The target is the molybdopterin synthase sulfur carrier subunit from Acidobacteriota.

Its sequence is: MPASTAKENIEIDLLFFGATADISGVRRVKRRVSPEIKVSKMLEQVLGEYPKLSTLKLLVSLNREYSTGHEIIHDNDELAIFTAVSGG

The starting minibinder is: SPDEREEARLLREVERLVRELVELAVKEGPDGMEVAEYLQEMLARIVAVKDLRKRIKKLKTLIAIMEASIAHLKRVLRRRAREAGGGAEEE

Backbone model:
């Protein structure tokens, strides 16, 4: 039995649009993450990597649908990070 | 109904924003086109939501995202104009 039965990391696309891309310095990046990770947990990791994103009011979509944060992310999923604040 | 009138108003605003977003995206290039396509797909999914009140809430959020994206594309294009030698034109 392989020693990795407790995990098979998944690979996802992480997309940054608008001001979030300015902060991250990238528009699209692949990430290896724990299987069965929730969107809310993945967002915590993104905020840890790019702390300045916490200055923005963020919205997240999973596969082009708004996310509540409770969804489980699967292999090859696409997670997009937006800000909905127009600077108004 | 009031909710149907509200949705109609929001859809007219979205239509206006889509036109502006696409116009800016064409000028910006592939990155702008990617965000424009992404947001238009989100709109298509919102329109398919059967619950009218849910559609209204999601449309309001999408409008805010589109406004932020438009503002950002405008900033990118202004920056590029300066870098492409527009500095002499700005004097």
């Amino acid at each position: 039995m392989p020693a990795s039965t407790a995990k098979e990391n998944i690979e996802i696309d992480l997309l940054f649009f608008g001001a979030t891309a300015d902060i991250s310095g990238v528009r699209r990046v692949k990430r290896r993450v724990s299987p069965e990770i929730k969107v809310s947990k993945m967002l915590e990791q993104v905020l840890g990597e790019y702390p300045k994103l916490s200055t923005l009011k963020l919205l997240v979509s999973l596969n082009r649908e708004y996310s509540t944060g409770h969804e489980i992310i699967h292999d090859n999923d696409e997670l997009a990070i937006f800000t909905a604040v127009s600077g108004g | 109904s009031p909710d149907e009138r509200e949705e109609a108003r929001l859809l007219r605003e979205v239509e206006r924003l889509v036109r502006e977003l696409v116009e800016l995206a064409v000028k910006e290039g592939p990155d702008g086109m990617e965000v424009a396509e992404y947001l238009q797909e989100m709109l298509a999914r919102i329109v398919a939501v059967k619950d009218l009140r849910k559609r209204i809430k999601k449309l309001k959020t999408l409008i805010a995202i589109m406004e932020a994206s438009i503002a950002h594309l405008k900033r990118v294009l202004r920056r590029r104009a300066r870098e492409a030698g527009g500095g002499a034109e700005e004097e």

Every structure and binding outcome here is computed, and none is measured.

We begin by changing binder Leu62 to Phe, Ala64 to Val and Ile65 to Val, all in helix 3. Predicted affinity goes down. Ile65 rests against target Leu59, Tyr66, Phe82 and Ala84, and the shorter valine keeps only Phe82. Position 62 also loses its backbone hydrogen bond to target Tyr66. Val64 gains target Val85, apparently too little compensation, so the starting design remains the incumbent, our best so far.

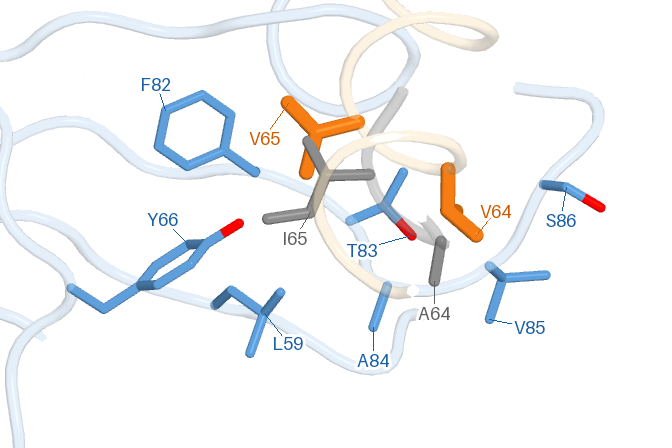
Ile65 to Val and Ala64 to Val near target Tyr66, Phe82 and Ala84, with old side chains gray, new ones orange and target residues blue. Dashes in these pictures mark polar contacts in a single prediction; the text counts only contacts that most of the models share.

In helix 2, the mutant with Tyr38 to Gln, Leu39 to Ile and Glu41 to Val has far lower predicted affinity than the incumbent. Tyr38 normally nestles among target Leu15, Phe17, Ala80 and Phe82, hydrogen bonding to Ser61 and the Arg64 backbone. Leu39 touches target Phe82, and Glu41 pairs with target Arg64. The mutant cannot be placed reliably, so its contacts are unknown.

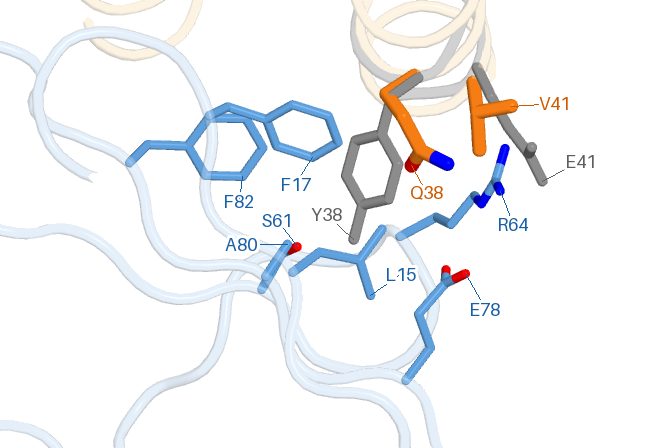
Tyr38 to Gln and Glu41 to Val, laid onto the earlier pose, near target Phe17, Arg64 and Phe82.

Introduced into the binder, Tyr38 to Gln with Leu62 to Met severely compromises modelled affinity. Again there is no trustworthy pose. The shared replacement suggests that a polar amide is a poor substitute for the ring.

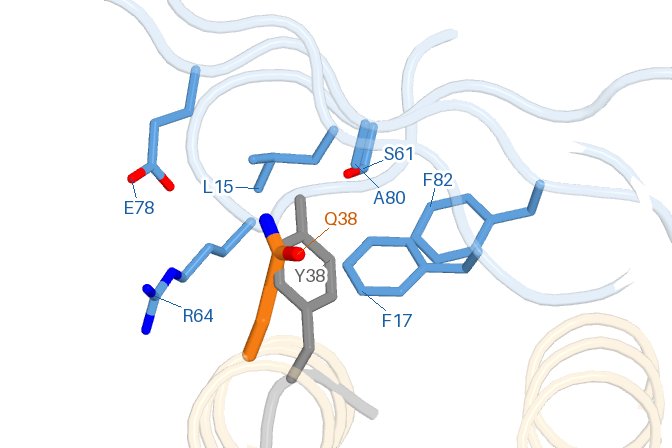
Tyr38 to Gln among target Leu15, Phe17, Ser61 and Phe82.

Now take Tyr38 to Lys alone. Predicted affinity drops sharply. The binder's placement is uncertain, and this time a single replacement is responsible. A flexible, charged chain probably suits the target's hydrophobic strand residues badly.

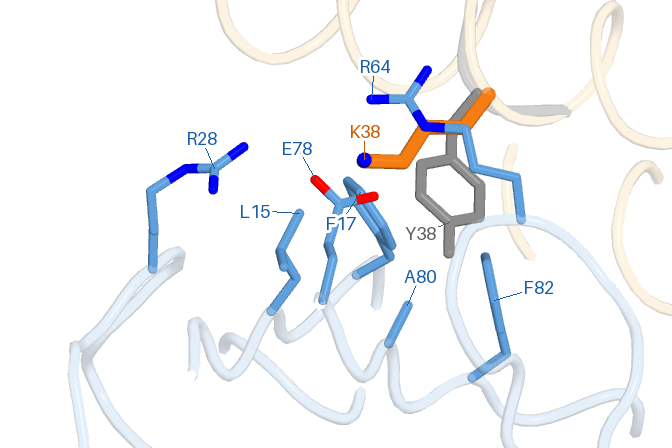
Tyr38 to Lys, laid onto the earlier pose, near target Phe17, Arg64 and Phe82.

The mutant with Glu41 to Asp and Val49 to Lys has higher predicted affinity than the incumbent. Asp41, though shorter, keeps the salt bridge to target Arg64. In a binder loop, where Val49 has no lasting contact, Lys49 forms a salt bridge to target Glu65. That new pair is a plausible cause, though it is not tested alone. Both replacements go forward.

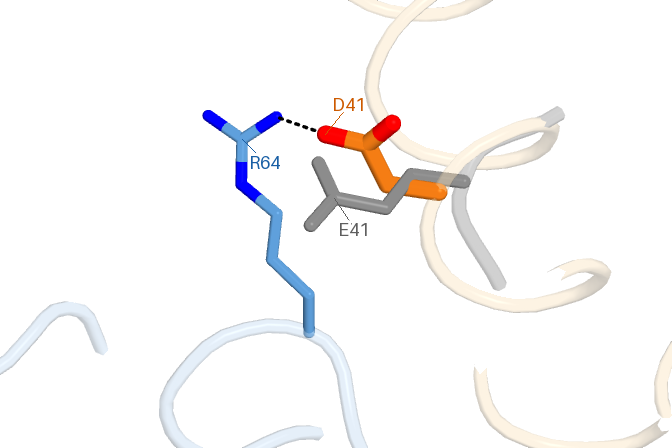
Glu41 to Asp beside target Arg64.

Introducing Glu37 to Asp, Arg45 to Asp and Ala64 to Ser greatly weakens computed binding. Arg45, in helix 2, forms a salt bridge with target Glu65, whereas aspartate puts two negative charges together. That repulsion may outweigh the new hydrogen bond from Ser64 to the backbone of target Ala84. Position 37 only grazes target Arg64 either way.

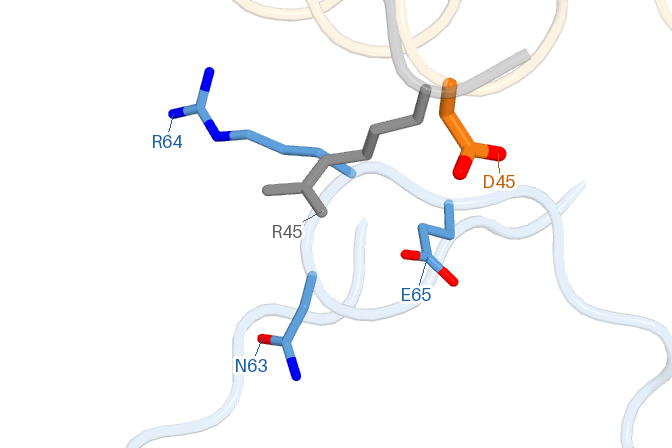
Arg45 to Asp near target Asn63, Arg64 and Glu65.

For Ala68 to Glu with His72 to Asn, along helix 3, predicted affinity goes down. Position 68 trades target Ala84 for Thr83, Val85 and a hydrogen bond to the Ala19 backbone. Asn72 keeps histidine's hydrogen bond to target Asp22 but loses the packing against it, and binder Met42 leaves target Ser61. An added hydrogen bond evidently guarantees nothing.

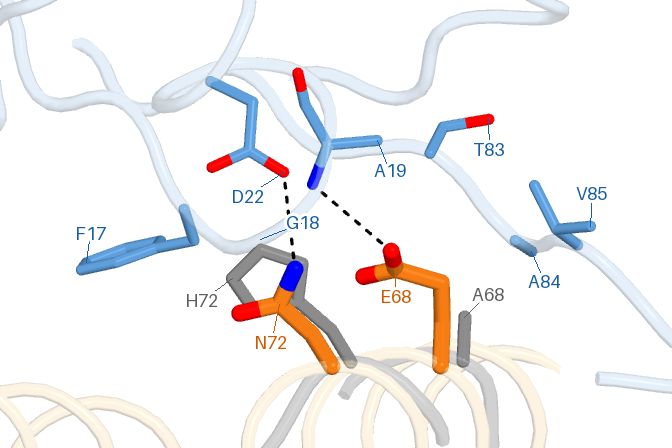
Ala68 to Glu and His72 to Asn near target Ala19, Asp22 and Thr83.

The mutant with Glu37 to Asn and Met42 to Phe falls far below the incumbent in predicted affinity. Met42 lies against target Ser61, Arg64, Tyr66 and Phe82. Phenylalanine gains Glu65 but gives up Arg64 and Phe82, perhaps because a rigid ring cannot follow the surface as methionine does. Position 37 also loses its faint contact.

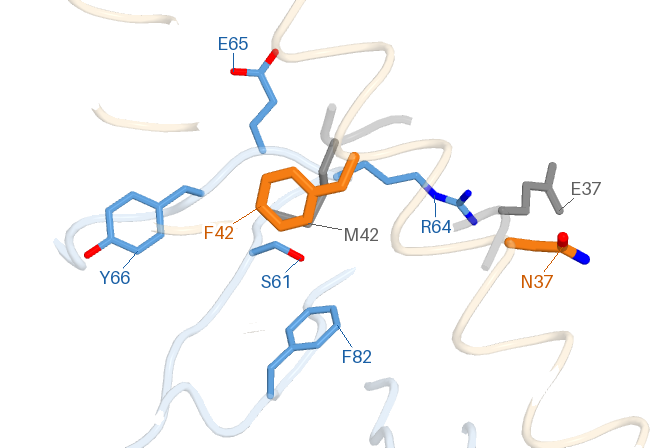
Met42 to Phe and Glu37 to Asn near target Ser61, Arg64, Tyr66 and Phe82.

Put into the binder, Asp31 to Glu and Arg45 to Tyr reduce expected affinity. Glu31 preserves the salt bridge to target Arg27. Tyr45 still lies against target Arg64 and Glu65 but has no charge to pair with the glutamate, which seems the likelier cost.

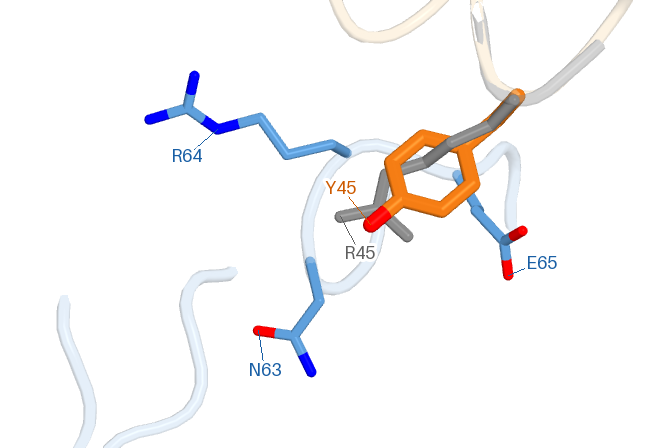
Arg45 to Tyr beside target Arg64 and Glu65.

With Tyr38 to Val and Glu67 to Lys, predicted affinity falls steeply. The binder adopts a different pose, in which Val38 keeps only target Phe17 of the ring's partners and position 67 just brushes target Val85. Valine is hydrophobic, but presumably too small here.

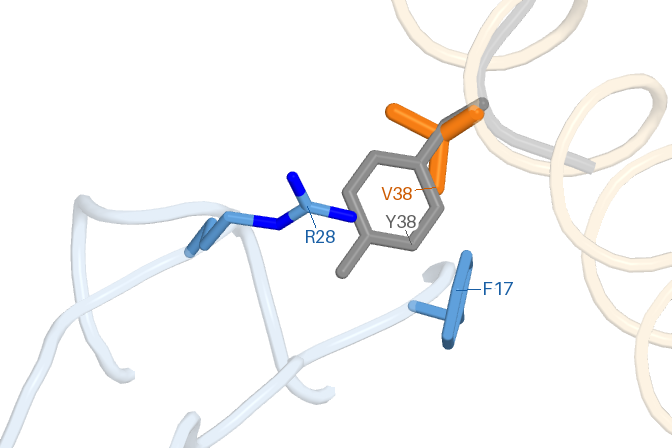
Tyr38 to Val near target Phe17 and Arg28, with the old binder laid onto the new pose.

The mutant with Tyr38 to Phe and Thr61 to Pro has higher predicted affinity than the incumbent. Phe38 gives up the tyrosine's hydrogen bonds but keeps its packing. Pro61, in helix 3, meets target Tyr66 as threonine does. Elsewhere, binder Glu28 takes over target Arg27 from Asp31, and binder Lys58 gains a backbone hydrogen bond to target Tyr66. We cannot divide the credit, and both replacements are kept.

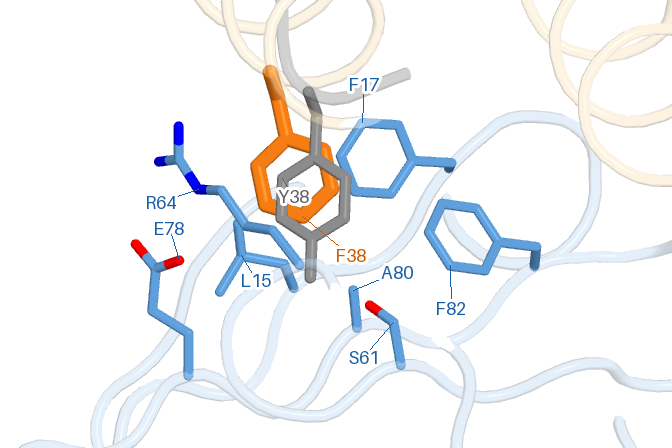
Tyr38 to Phe among target Leu15, Phe17, Ser61 and Phe82.

Introduced alone into helix 2, Val35 to Glu improves modelled affinity. Both side chains touch target Phe17, while valine's contact with target Arg27 disappears and binder Asp31 reclaims that arginine from Glu28. Negative charge near an arginine may help, but Glu35 makes no salt bridge, so the contacts leave the gain unexplained. It joins the incumbent.

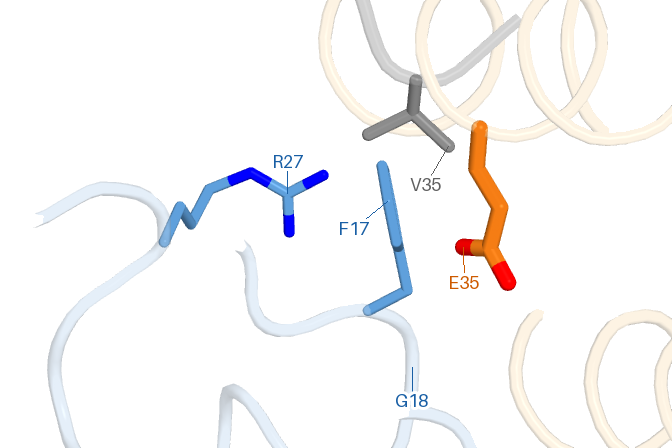
Val35 to Glu near target Phe17, Gly18 and Arg27.

When we return Phe38 to Tyr, predicted affinity stays about the same. The ring keeps its hydrophobic partners and adds hydrogen bonds to target Ser61 and Glu78. Those bonds may merely repay the cost of taking the hydroxyl out of water, which suggests that the ring is what matters. Phe38 stays.

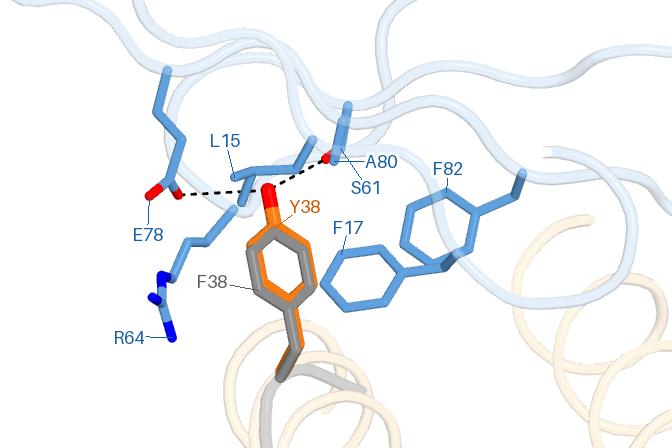
Phe38 to Tyr near target Phe17, Ser61, Glu78 and Phe82.

The mutant with Phe38 to Ile and Arg45 to Val has lower predicted affinity than the incumbent. Ile38 holds target Phe17 and Arg64 but loses Leu15, Glu78, Ala80 and Phe82. Position 45 sheds its charge and switches from target Arg64 to Glu65. New contacts elsewhere with target Tyr66 apparently cannot make up the difference.

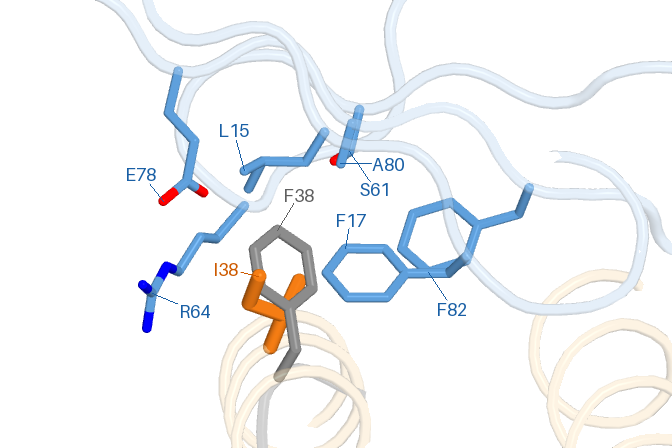
Phe38 to Ile among target Leu15, Phe17, Arg64 and Phe82.

Introducing Glu35 to Gly and Pro61 to Asp badly compromises computed affinity. Glycine nearly loses touch with target Phe17 and may loosen the helix. Asp61 still meets target Tyr66, but sets a charge against its ring. Either could be costly.

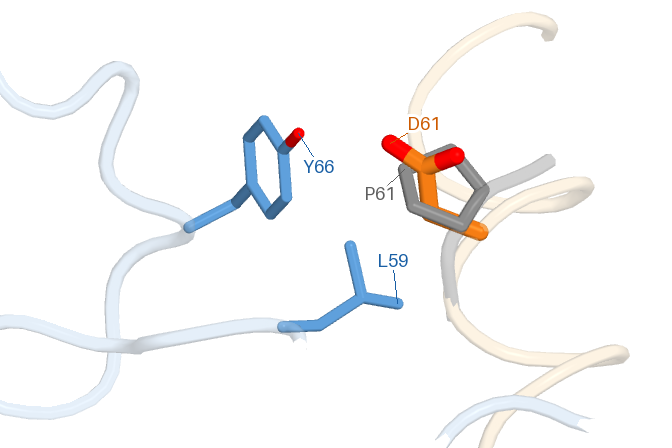
Pro61 to Asp near target Leu59 and Tyr66.

For Lys57 to Phe, Lys58 to His and Glu83 to Ala, all in helix 3, predicted affinity goes up. Lys57 has no stable partner, whereas Phe57 settles against target Tyr66 and Thr68. His58 keeps lysine's contact with that tyrosine, and binder position 83 stays out of the interface. Added aromatic packing is a likely explanation, and all three replacements go forward together.

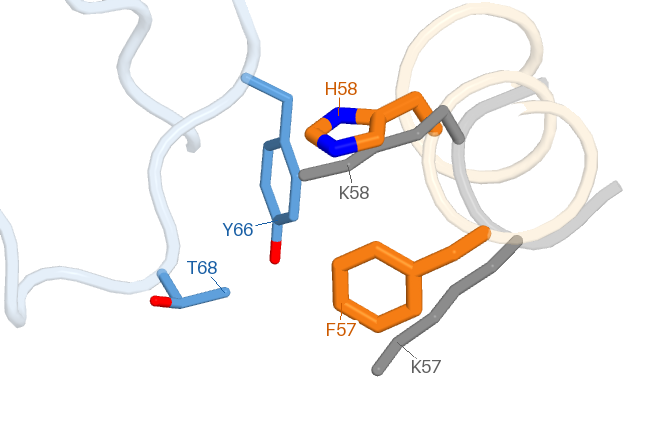
Lys57 to Phe and Lys58 to His beside target Tyr66 and Thr68.

The mutant with Glu35 to Lys and Pro61 to Ser has far lower predicted affinity than the incumbent. The two positions still touch target Phe17 and Tyr66 respectively, so contacts do not explain the drop. Positive charge near target Arg27 may be unwelcome, or serine may offer the tyrosine too little nonpolar surface.

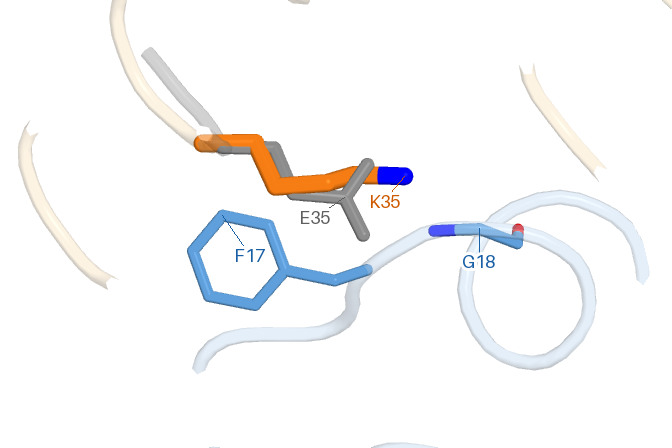
Glu35 to Lys near target Phe17 and Gly18.

The best design, then, carries Glu35, Phe38, Asp41, Lys49, Phe57, His58, Pro61 and Ala83. It is predicted to bind far better than the start, with a confidently modelled interface.

Its sequence is: SPDEREEARLLREVERLVRELVELAVKEGPDGMEEAEFLQDMLARIVAKKDLRKRIFHLKPLIAIMEASIAHLKRVLRRRARAAGGGAEEE

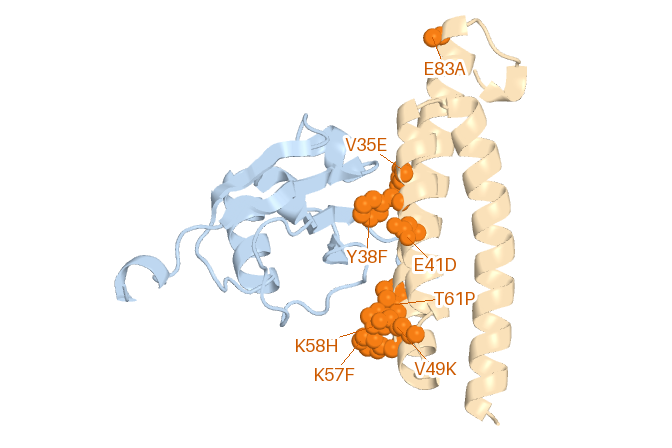
The final complex, with the target pale blue, the binder pale orange and side chains that differ from the start as orange spheres.

So what does this target want? Most clearly, the predictions favor an aromatic ring, Phe or Tyr, at binder position 38, covering target Leu15, Phe17, Ala80 and Phe82. The other preferences come mostly from combined replacements and are less certain. They favor flexible Met42 and bulky Ile65 against target Phe82, and Phe57, His58 and Pro61 around target Tyr66.

Around that packing, the predictions favor matched charges: Asp31 for target Arg27, Asp41 for target Arg64, and Arg45 and Lys49 near target Glu65. They also prefer Glu at binder position 35, a small Ala68, and His72 against target Asp22. They argue against a binder that loses the ring at 38, brings an acid to 45, or combines the loss of Glu35 with a small polar residue at 61.